# Mutating a nanobody against a PqqD family peptide chaperone

The target is the HPr-rel-A system PqqD family peptide chaperone from an unclassified Thioalkalivibrio.

Target sequence: MSDNALQIVQGVHLRQCGEQWAAFHVGTGDTHLLDAVAGEILHCLRERGPLRRSDLSDCLEWDDAGGGPLAEWVAALLNHRLIREHVECLRGNAD

Starting nanobody, numbered sequentially along the chain: EVQLVESGGGVVQPGGSLRLSCVASRIITDFSAFAWYRQTPGNQRDWLATIRAGDRTSYADSVKGRFTVSRDNAKNTVYLQMNSLRPEDTALYYCRDMYYKYWGQGTLVTVSS

Modelled complex:
């Protein structure tokens, strides 16, 4: 499992109504209906910027020692292109 | 406030089965997410299983094929069916509301001959 930081895709906007969240991508026009946990993940990334999975687990206050439920939500959000992996340059330049 | 009450724990022999229940004090919807964890003394809580939107489920490798999480939204209840129990499954079992971050008080499962 990659430990690259995750970040919200540029152009994604969030709206919450109770436990339901909607993510709207201005570039594609796509709208995604999300569960409360998926929405909270996106909210954390919007508020705090790129986070590694371990930092994201702490943000969500999950007691996950590296194999918990986060992976399934992350995989779904990556597949929907609502988040992406932030790959750091290891040769001395960081983006 | 949200409260979660676990029940169904007890003493069973190896190879036995138990079904745990978790009753929530709030309305559960198709968008709600809940997880089961367990804890032994001196250790952090270990994630076991999650149920989320669309009744999608996921499991830790240690329980996959033996445990099944499910829910009945009309009863505000989440279940953990535990089969083929082993002594190492002995622990305090918790359910957690993944959005409101509430834990129940736990229900004790003891697997011993």
């Amino acid at each position: 499992m990659s430990d690259n930081a995750l970040q919200i895709v540029q152009g994604v906007h969030l709206r919450q109504c109770g436990e339901q969240w909607a993510a709207f991508h201005v570039g594609t026009g796509d709208t995604h209906l999300l569960d409360a946990v998926a929405g909270e993940i996106l909210h954390c990334l919007r508020e705090r910027g790129p986070l590694r999975r371990s930092d994201l687990s702490d943000c969500l206050e999950w007691d996950d020692a590296g194999g918990g439920p986060l992976a399934e939500w992350v995989a779904a959000l990556l597949n929907h292109r609502l988040i992406r992996e932030h790959v750091e340059c290891l040769r001395g330049n960081a983006d | 406030e949200v409260q979660l009450v676990e029940s169904g724990g007890g003493v069973v022999q190896p190879g036995g089965s138990l079904r745990l229940s978790c009753v929530a004090s709030r309305i559960i919807t198709d968008f709600s997410a809940f997880a089961w964890y367990r804890q032994t003394p001196g250790n952090q809580r270990d994630w076991l299983a999650t149920i989320r939107a669309g009744d999608r489920t996921s499991y830790a490798d240690s329980v996959k094929g033996r445990f099944t999480v499910s829910r009945d939204n009309a009863k505000n209840t989440v279940y953990l069916q535990m089969n083929s129990l082993r002594p190492e499954d002995t622990a305090l079992y918790y359910c957690r509301d993944m959005y409101y971050k509430y834990w129940g008080q736990g229900t004790l499962v003891t697997v011993s001959s």

All structures and binding outcomes here are computed predictions, not measurements.

1. The Phe31Trp/Thr50Pro variant looks like a far worse binder than the starting design in the prediction. Originally, Phe31 in CDR1 rests against the target's Gln20 and Asp35, and Thr50 in CDR2 against its Pro69 and Trp73. The variant has no reliable docked position, so its contacts are unknown and neither mutation can be singled out. The starting design remains the incumbent.

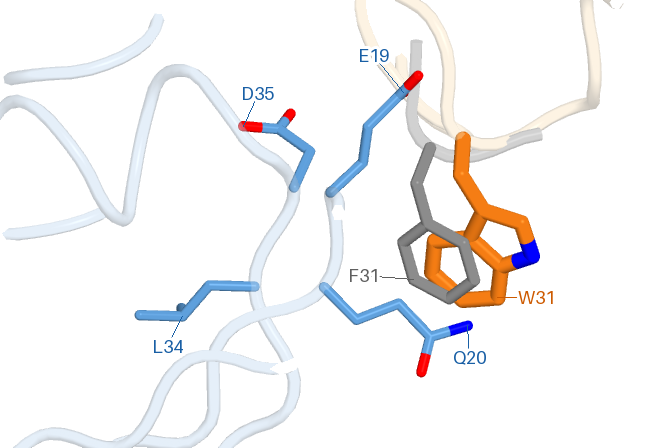
Phe31Trp laid onto the earlier pose near target Gln20 and Asp35, with the old side chain gray, the new one orange and target residues blue. These views use one predicted model apiece and draw its polar contacts as dashes; some don't hold up in repeat predictions, and the text doesn't count them.

2. Predicted affinity following Arg26Glu turns out essentially unchanged. Arg26 in CDR1 forms a salt bridge with the target's Glu19, whereas glutamate finds no lasting partner. The framework Arg45 also loses its bridge to target Asp63. Neither charge pair seems decisive here, but with nothing gained, Arg26 stays.

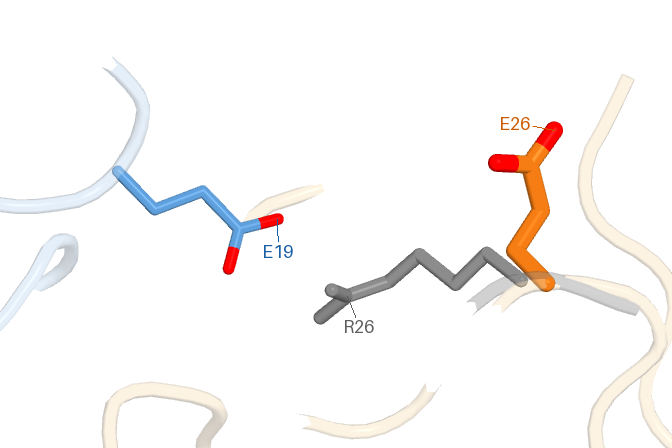
Arg26Glu beside target Glu19.

3. Taken alone, Lys101Tyr may well bind much less tightly than the incumbent, according to the model. Lys101 in CDR3 pairs with the target's Glu40 and lies along Leu60 and Glu61. With tyrosine, no credible complex emerges. A bulky, neutral ring probably suits this acidic patch less than a flexible, positive chain does, and Lys101 is kept.

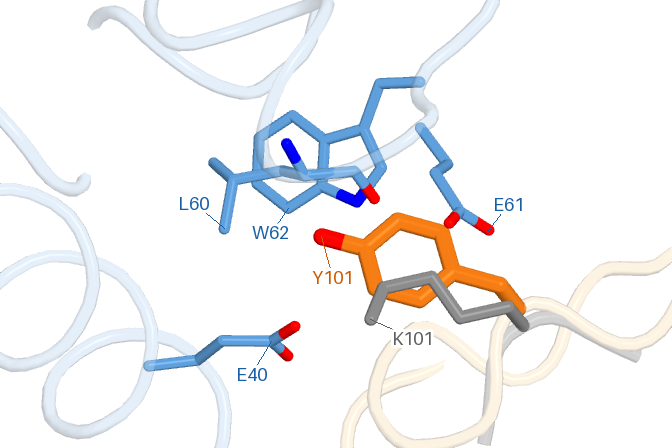
Lys101Tyr laid onto the earlier pose near target Glu40, Leu60 and Glu61.

4. Ser58Pro is predicted to be a worse binder than the incumbent. Ser58 in CDR2 sits against Glu72 on a target helix, and the proline variant cannot be placed with confidence. Proline removes a backbone NH and restricts the chain, which may distort this edge of CDR2. The mutation is dropped.

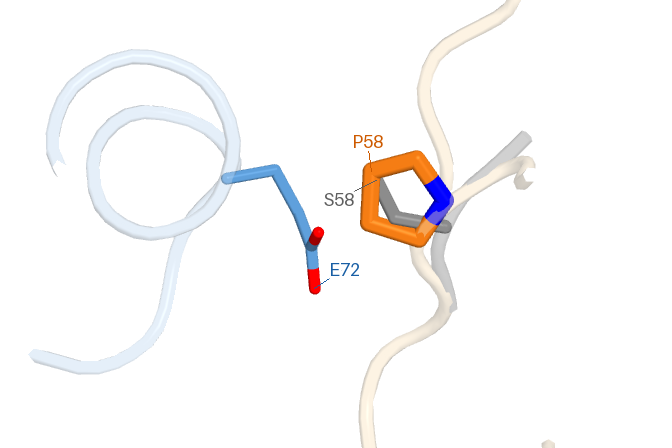
Ser58Pro laid onto the earlier pose beside target Glu72.

5. Computed affinity following Arg26Lys/Arg96Glu comes out far lower. In the incumbent, Arg26 pairs with target Glu19, while Arg96 in CDR3 hydrogen-bonds to the backbone of target Glu61 and leans on Trp62. The variant's placement is uncertain. Since position 26 tolerated even a charge reversal, suspicion falls on putting Glu96 beside an acidic loop, though that change is not isolated. Both are discarded.

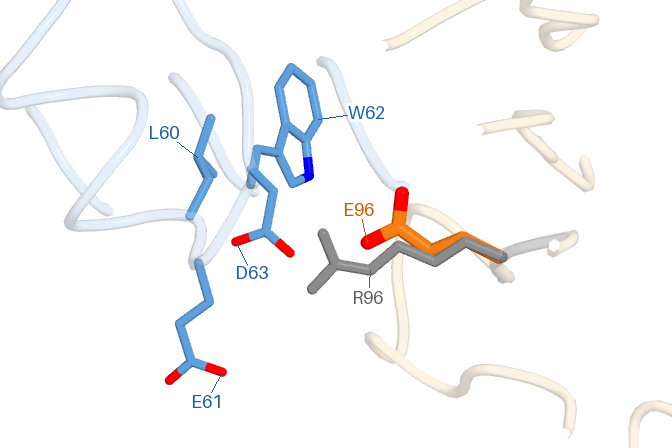
Arg96Glu laid onto the earlier pose near target Glu61, Trp62 and Asp63.

6. The Ser58Leu/Tyr99Pro variant may well bind more tightly than the incumbent in the model. Leu58 keeps serine's contact with target Glu72 while offering more nonpolar surface. In CDR3, Tyr99 touches target Ala36 and hydrogen-bonds to Gln16; proline gives up that bond but nestles against both Ala36 and Val37. The binder's Arg96 and Lys101 gain hydrogen bonds to the backbone of target Leu60 and Cys59, respectively, although the Glu40 salt bridge goes. The pair, whose separate contributions this variant cannot tell apart, becomes the incumbent.

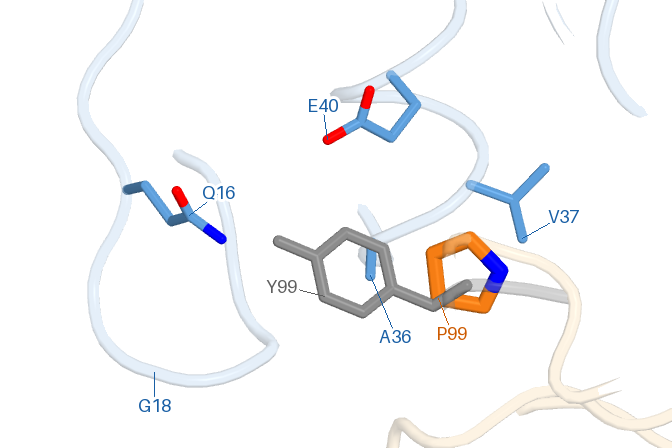
Tyr99Pro near target Gln16, Ala36 and Val37.

7. Pro99Ser looks like a far worse binder than the incumbent in the prediction. Proline's ring covers the target's Ala36 and Val37, whereas the serine variant yields no dependable pose. A small polar residue probably covers this hydrophobic spot poorly and leaves CDR3 more flexible. Pro99 stays.

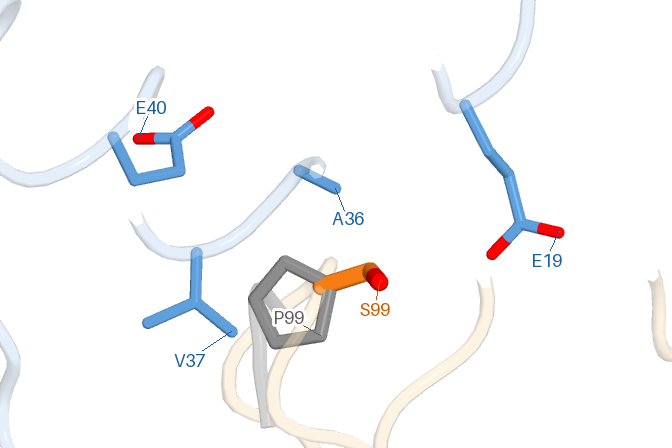
Pro99Ser laid onto the earlier pose near target Ala36 and Val37.

8. Modelled affinity following Phe31Tyr is about the same. The ring still lies against target Gln20, and the new hydroxyl allows a hydrogen bond to it. Such a bond may do little more than replace one with water. Phe31 is retained.

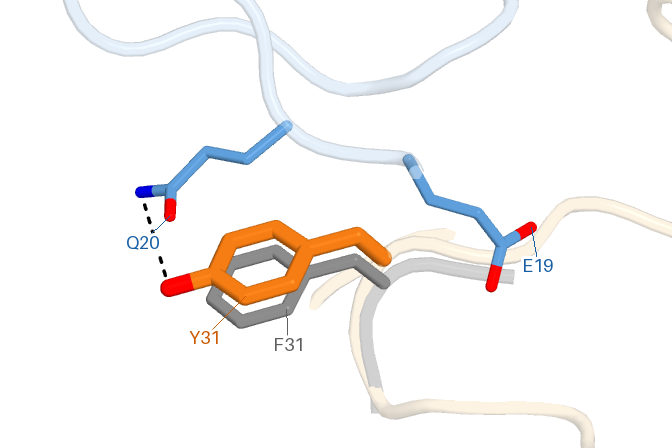
Phe31Tyr beside target Glu19 and Gln20.

9. Taken alone, Phe31Trp is expected to bind more tightly than the incumbent. Phenylalanine now reaches only the target's Gln20, but the larger indole extends to Leu34 and Asp35 as well. Broader coverage is the likely benefit, and Trp31 is carried forward. This casts suspicion on Thr50Pro in the first variant, although the background differs.

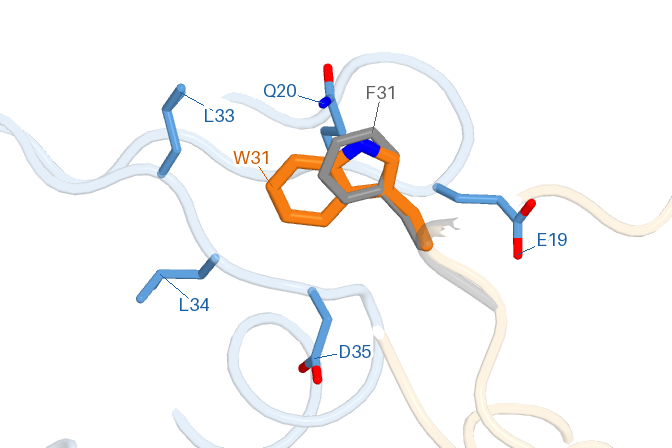
Phe31Trp against target Gln20, Leu34 and Asp35.

10. The Pro99Phe/Lys101Arg variant is modelled as a far worse binder than the incumbent. It replaces both the proline on target Ala36 and Val37 and the lysine that bonds to the Cys59 backbone beside Leu60 and Glu61. No trustworthy complex results. Two larger side chains might crowd CDR3, but either mutation could be responsible, and neither is kept.

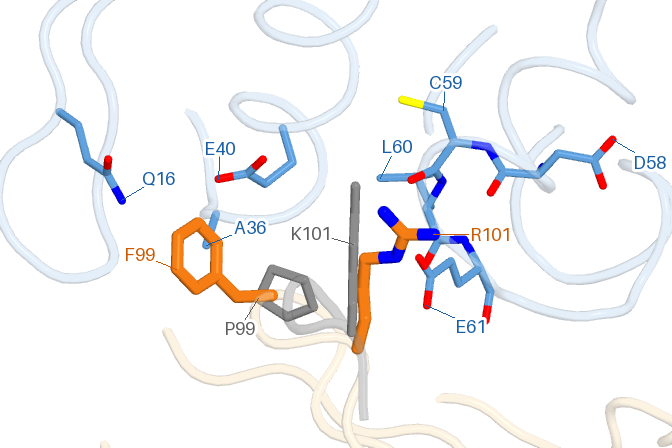
Pro99Phe/Lys101Arg laid onto the earlier pose near target Ala36, Cys59, Leu60 and Glu61.

11. Predicted affinity following Arg52Met turns out higher. Arg52 in CDR2 bridges to target Glu72 and lies on Trp73; methionine keeps only the Trp73 contact. A flexible, nonpolar chain plausibly suits that aromatic surface well enough to outweigh the lost charge pair. The framework also engages further, with Tyr37 meeting target Trp62 and Gln44 bonding to the backbone of target Asp63. Met52 joins the incumbent.

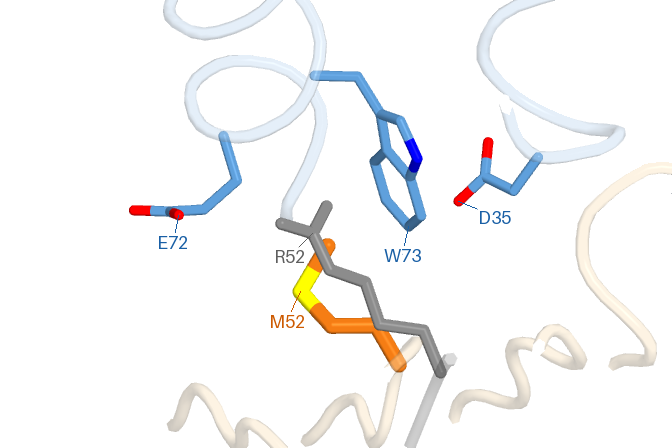
Arg52Met beside target Glu72 and Trp73.

12. The Arg96Leu/Met98Pro variant may well bind far less tightly than the incumbent, going by the prediction. Arg96 bonds to the backbone of target Leu60 and Glu61, and Met98 makes a backbone hydrogen bond to Trp62 while touching both Trp62 and Trp73. The variant docks differently, with Leu96 lacking a consistent partner and Pro98 lying on target Gly66 and Gly67. Losing polar bonds and tryptophan packing together probably unseats CDR3, though the blame cannot be divided. Both are dropped.

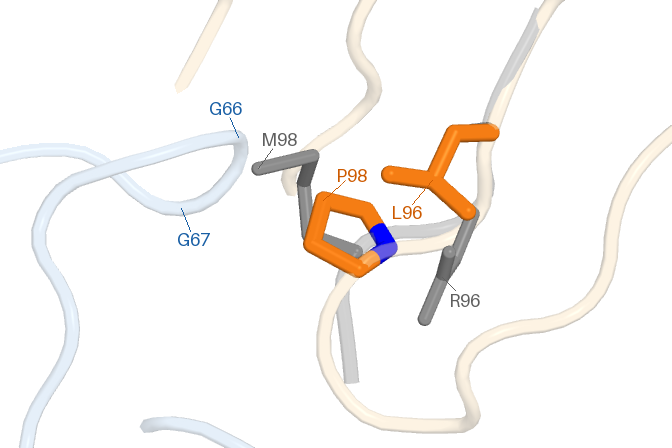
Arg96Leu/Met98Pro near target Gly66 and Gly67, with the old binder laid onto the new pose.

13. The Leu58Ser reversion looks like a far worse binder than the incumbent in the model. Leucine by now spans the target's Pro69 and Glu72, and with serine the docking becomes unreliable. This isolates half of the earlier double mutation and suggests that nonpolar bulk at 58 matters in the current design. Leu58 stays.

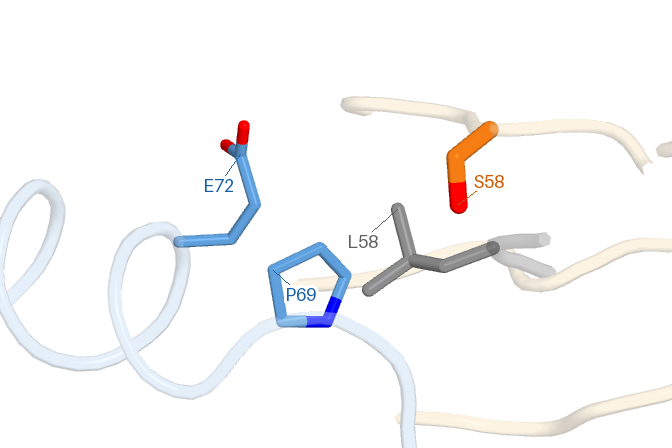
Leu58Ser near target Pro69 and Glu72.

14. Computed affinity following Pro99Tyr, the other reversion, is far lower. Tyrosine regains its hydrogen bond to target Gln16 and touches Glu19 and Ala36, but leaves Val37. Lys101 recovers its bridge to target Glu40, yet the binder's Ala33 and Tyr37 lose contact with target Trp73 and Trp62, respectively. Compact proline seems to seat the binder better than these extra polar bonds do, and it is kept.

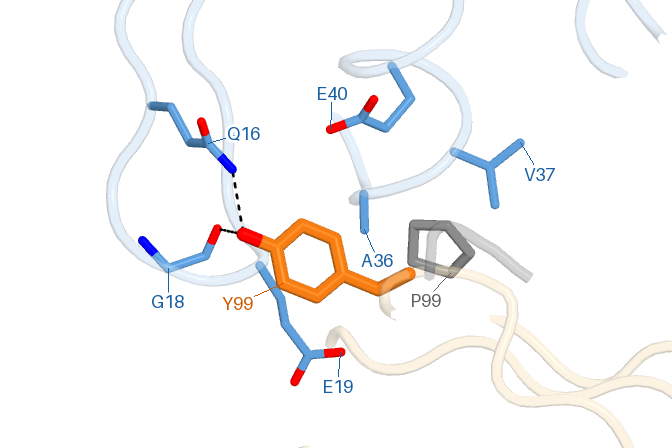
Pro99Tyr near target Gln16, Glu19, Ala36 and Val37.

15. Taken alone, Thr50Pro is predicted to bind far less tightly than the incumbent. Both residues touch target Pro69, so the local contact does not explain the drop. Elsewhere, the framework's Tyr37 and Gln44 lose hydrogen bonds to target Asp64 and Asp63, while Lys101 gains a bridge to Glu61. Proline may disturb the strand leading into CDR2, which would also fit the first variant. Thr50 remains.

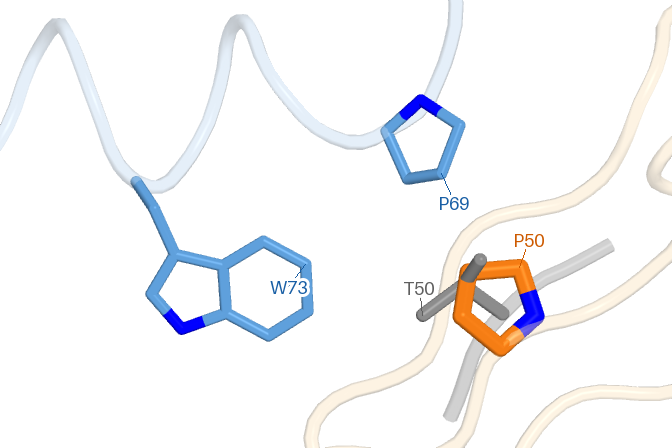
Thr50Pro beside target Pro69 and Trp73.

16. The Thr29His/Trp31Arg variant looks like a much worse binder than the incumbent in the prediction. Thr29 in CDR1 hydrogen-bonds to target Glu19, whereas histidine makes no persistent contact. Trp31 covers target Gln20 and Leu33 through Asp35, but arginine only grazes Leu34 and Asp35. The binder's Ser32 also loses its bond to Glu19, although Tyr100 gains one. CDR1 seems to loosen overall, with neither mutation isolated, and both are discarded.

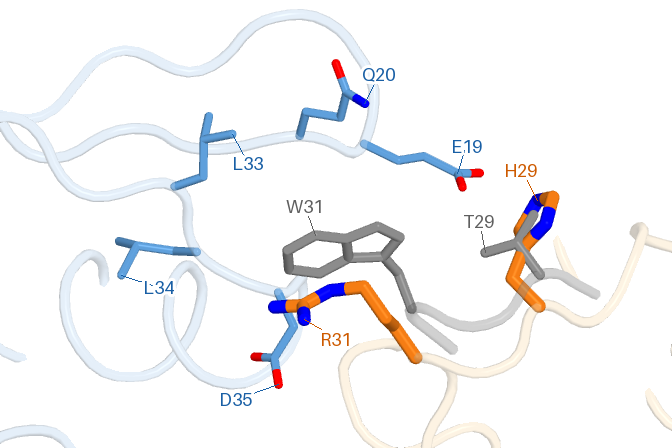
Thr29His/Trp31Arg near target Glu19, Gln20, Leu34 and Asp35.

17. Modelled affinity following Arg96Lys turns out higher. Arginine bonds to the backbone of target Leu60 and Glu61, while lysine only brushes those residues and Trp62, so its own contacts do not account for the gain. Nearby, Met98 reaches target Pro69 and the framework's Trp103 bonds to the Glu61 backbone, as Tyr37 and Gln44 give up bonds to the same loop. The slimmer side chain may let that loop settle differently while preserving the positive charge. Lys96 is carried forward.

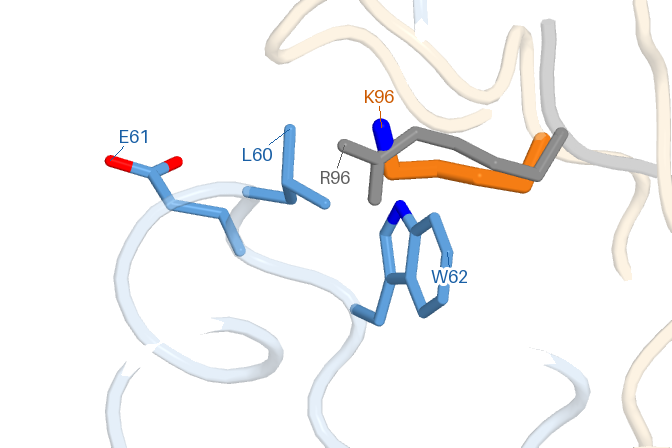
Arg96Lys beside target Leu60, Glu61 and Trp62.

18. On its own, Ser32Arg may well bind far less tightly than the incumbent in the model. Ser32 in CDR1 hydrogen-bonds to target Glu19. Arginine could in principle form a salt bridge there, but the variant has no convincing docked arrangement. The site may simply be too tight for a long side chain, and Ser32 stays.

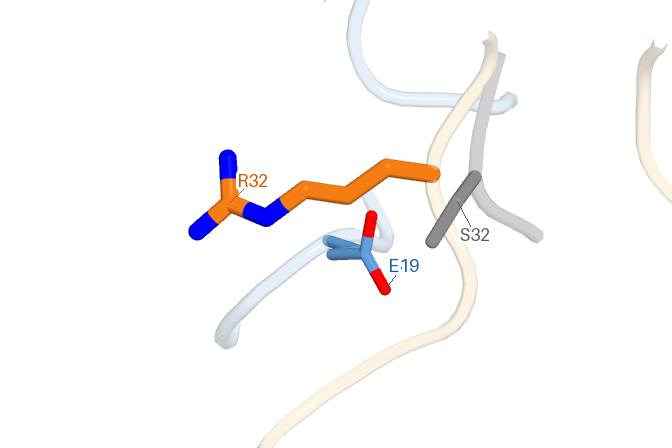
Ser32Arg laid onto the earlier pose beside target Glu19.

19. Pro99Tyr, now alongside Lys96, is predicted to be a far worse binder than the incumbent. Tyrosine again trades target Val37 for a hydrogen bond to Gln16, keeping Ala36, and the bridge from Lys101 to target Glu40 returns. However, Met98 leaves target Trp73, and Trp103 loses its hold on Glu61 and Trp62. The repeat suggests that position 99 influences how neighbouring residues meet the target. Pro99 is retained.

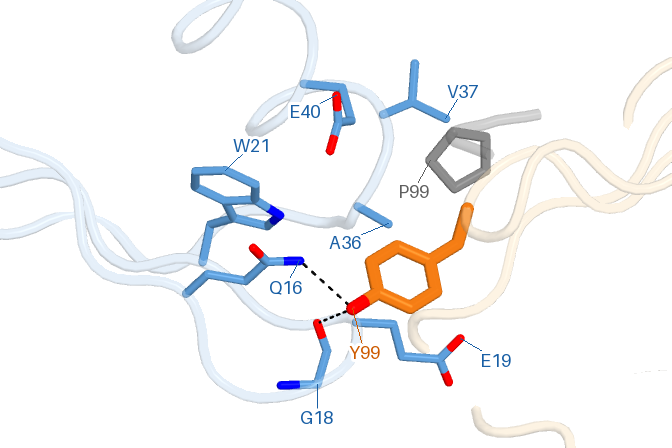
Pro99Tyr near target Gln16, Ala36, Val37 and Glu40.

The best design overall is variant 17, which carries Phe31Trp/Arg52Met/Ser58Leu/Arg96Lys/Tyr99Pro. It has a confidently modelled interface and is predicted to bind far better than the starting nanobody.

Final sequence: EVQLVESGGGVVQPGGSLRLSCVASRIITDWSAFAWYRQTPGNQRDWLATIMAGDRTLYADSVKGRFTVSRDNAKNTVYLQMNSLRPEDTALYYCKDMPYKYWGQGTLVTVSS

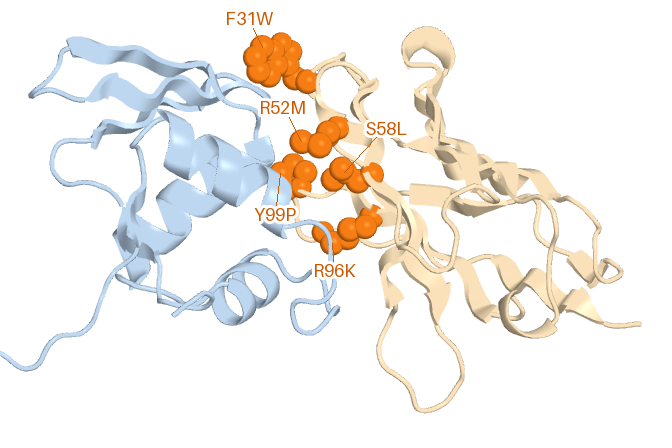
The whole final complex, with the target pale blue, the binder pale orange and the side chains that differ from the start shown as orange spheres.

For this target, the predictions favor close nonpolar packing bordered by polar contacts. The binder does best with a large aromatic at 31 over target Gln20, Leu34 and Asp35, a compact proline at 99 on Ala36 and Val37, methionine at 52 on Trp73, and leucine at 58 beside Glu72. Met98, never changed alone, lies against target Trp62, Pro69 and Trp73.

Near the target's acidic Glu61 to Asp64 loop, the favored design has lysines at 96 and 101, supported by the framework's Tyr37, Arg45 and Trp103. Target Glu19 is met by the small hydrogen-bonding side chains of Thr29 and Ser32, while its salt bridge with Arg26 appears dispensable in the starting design.

The predictions argue against proline at 50 or 58, serine at 58 or 99, tyrosine at 99 or 101, and arginine at 32. They also discourage giving up packing for an extra hydrogen bond or salt bridge, even on a target this acidic.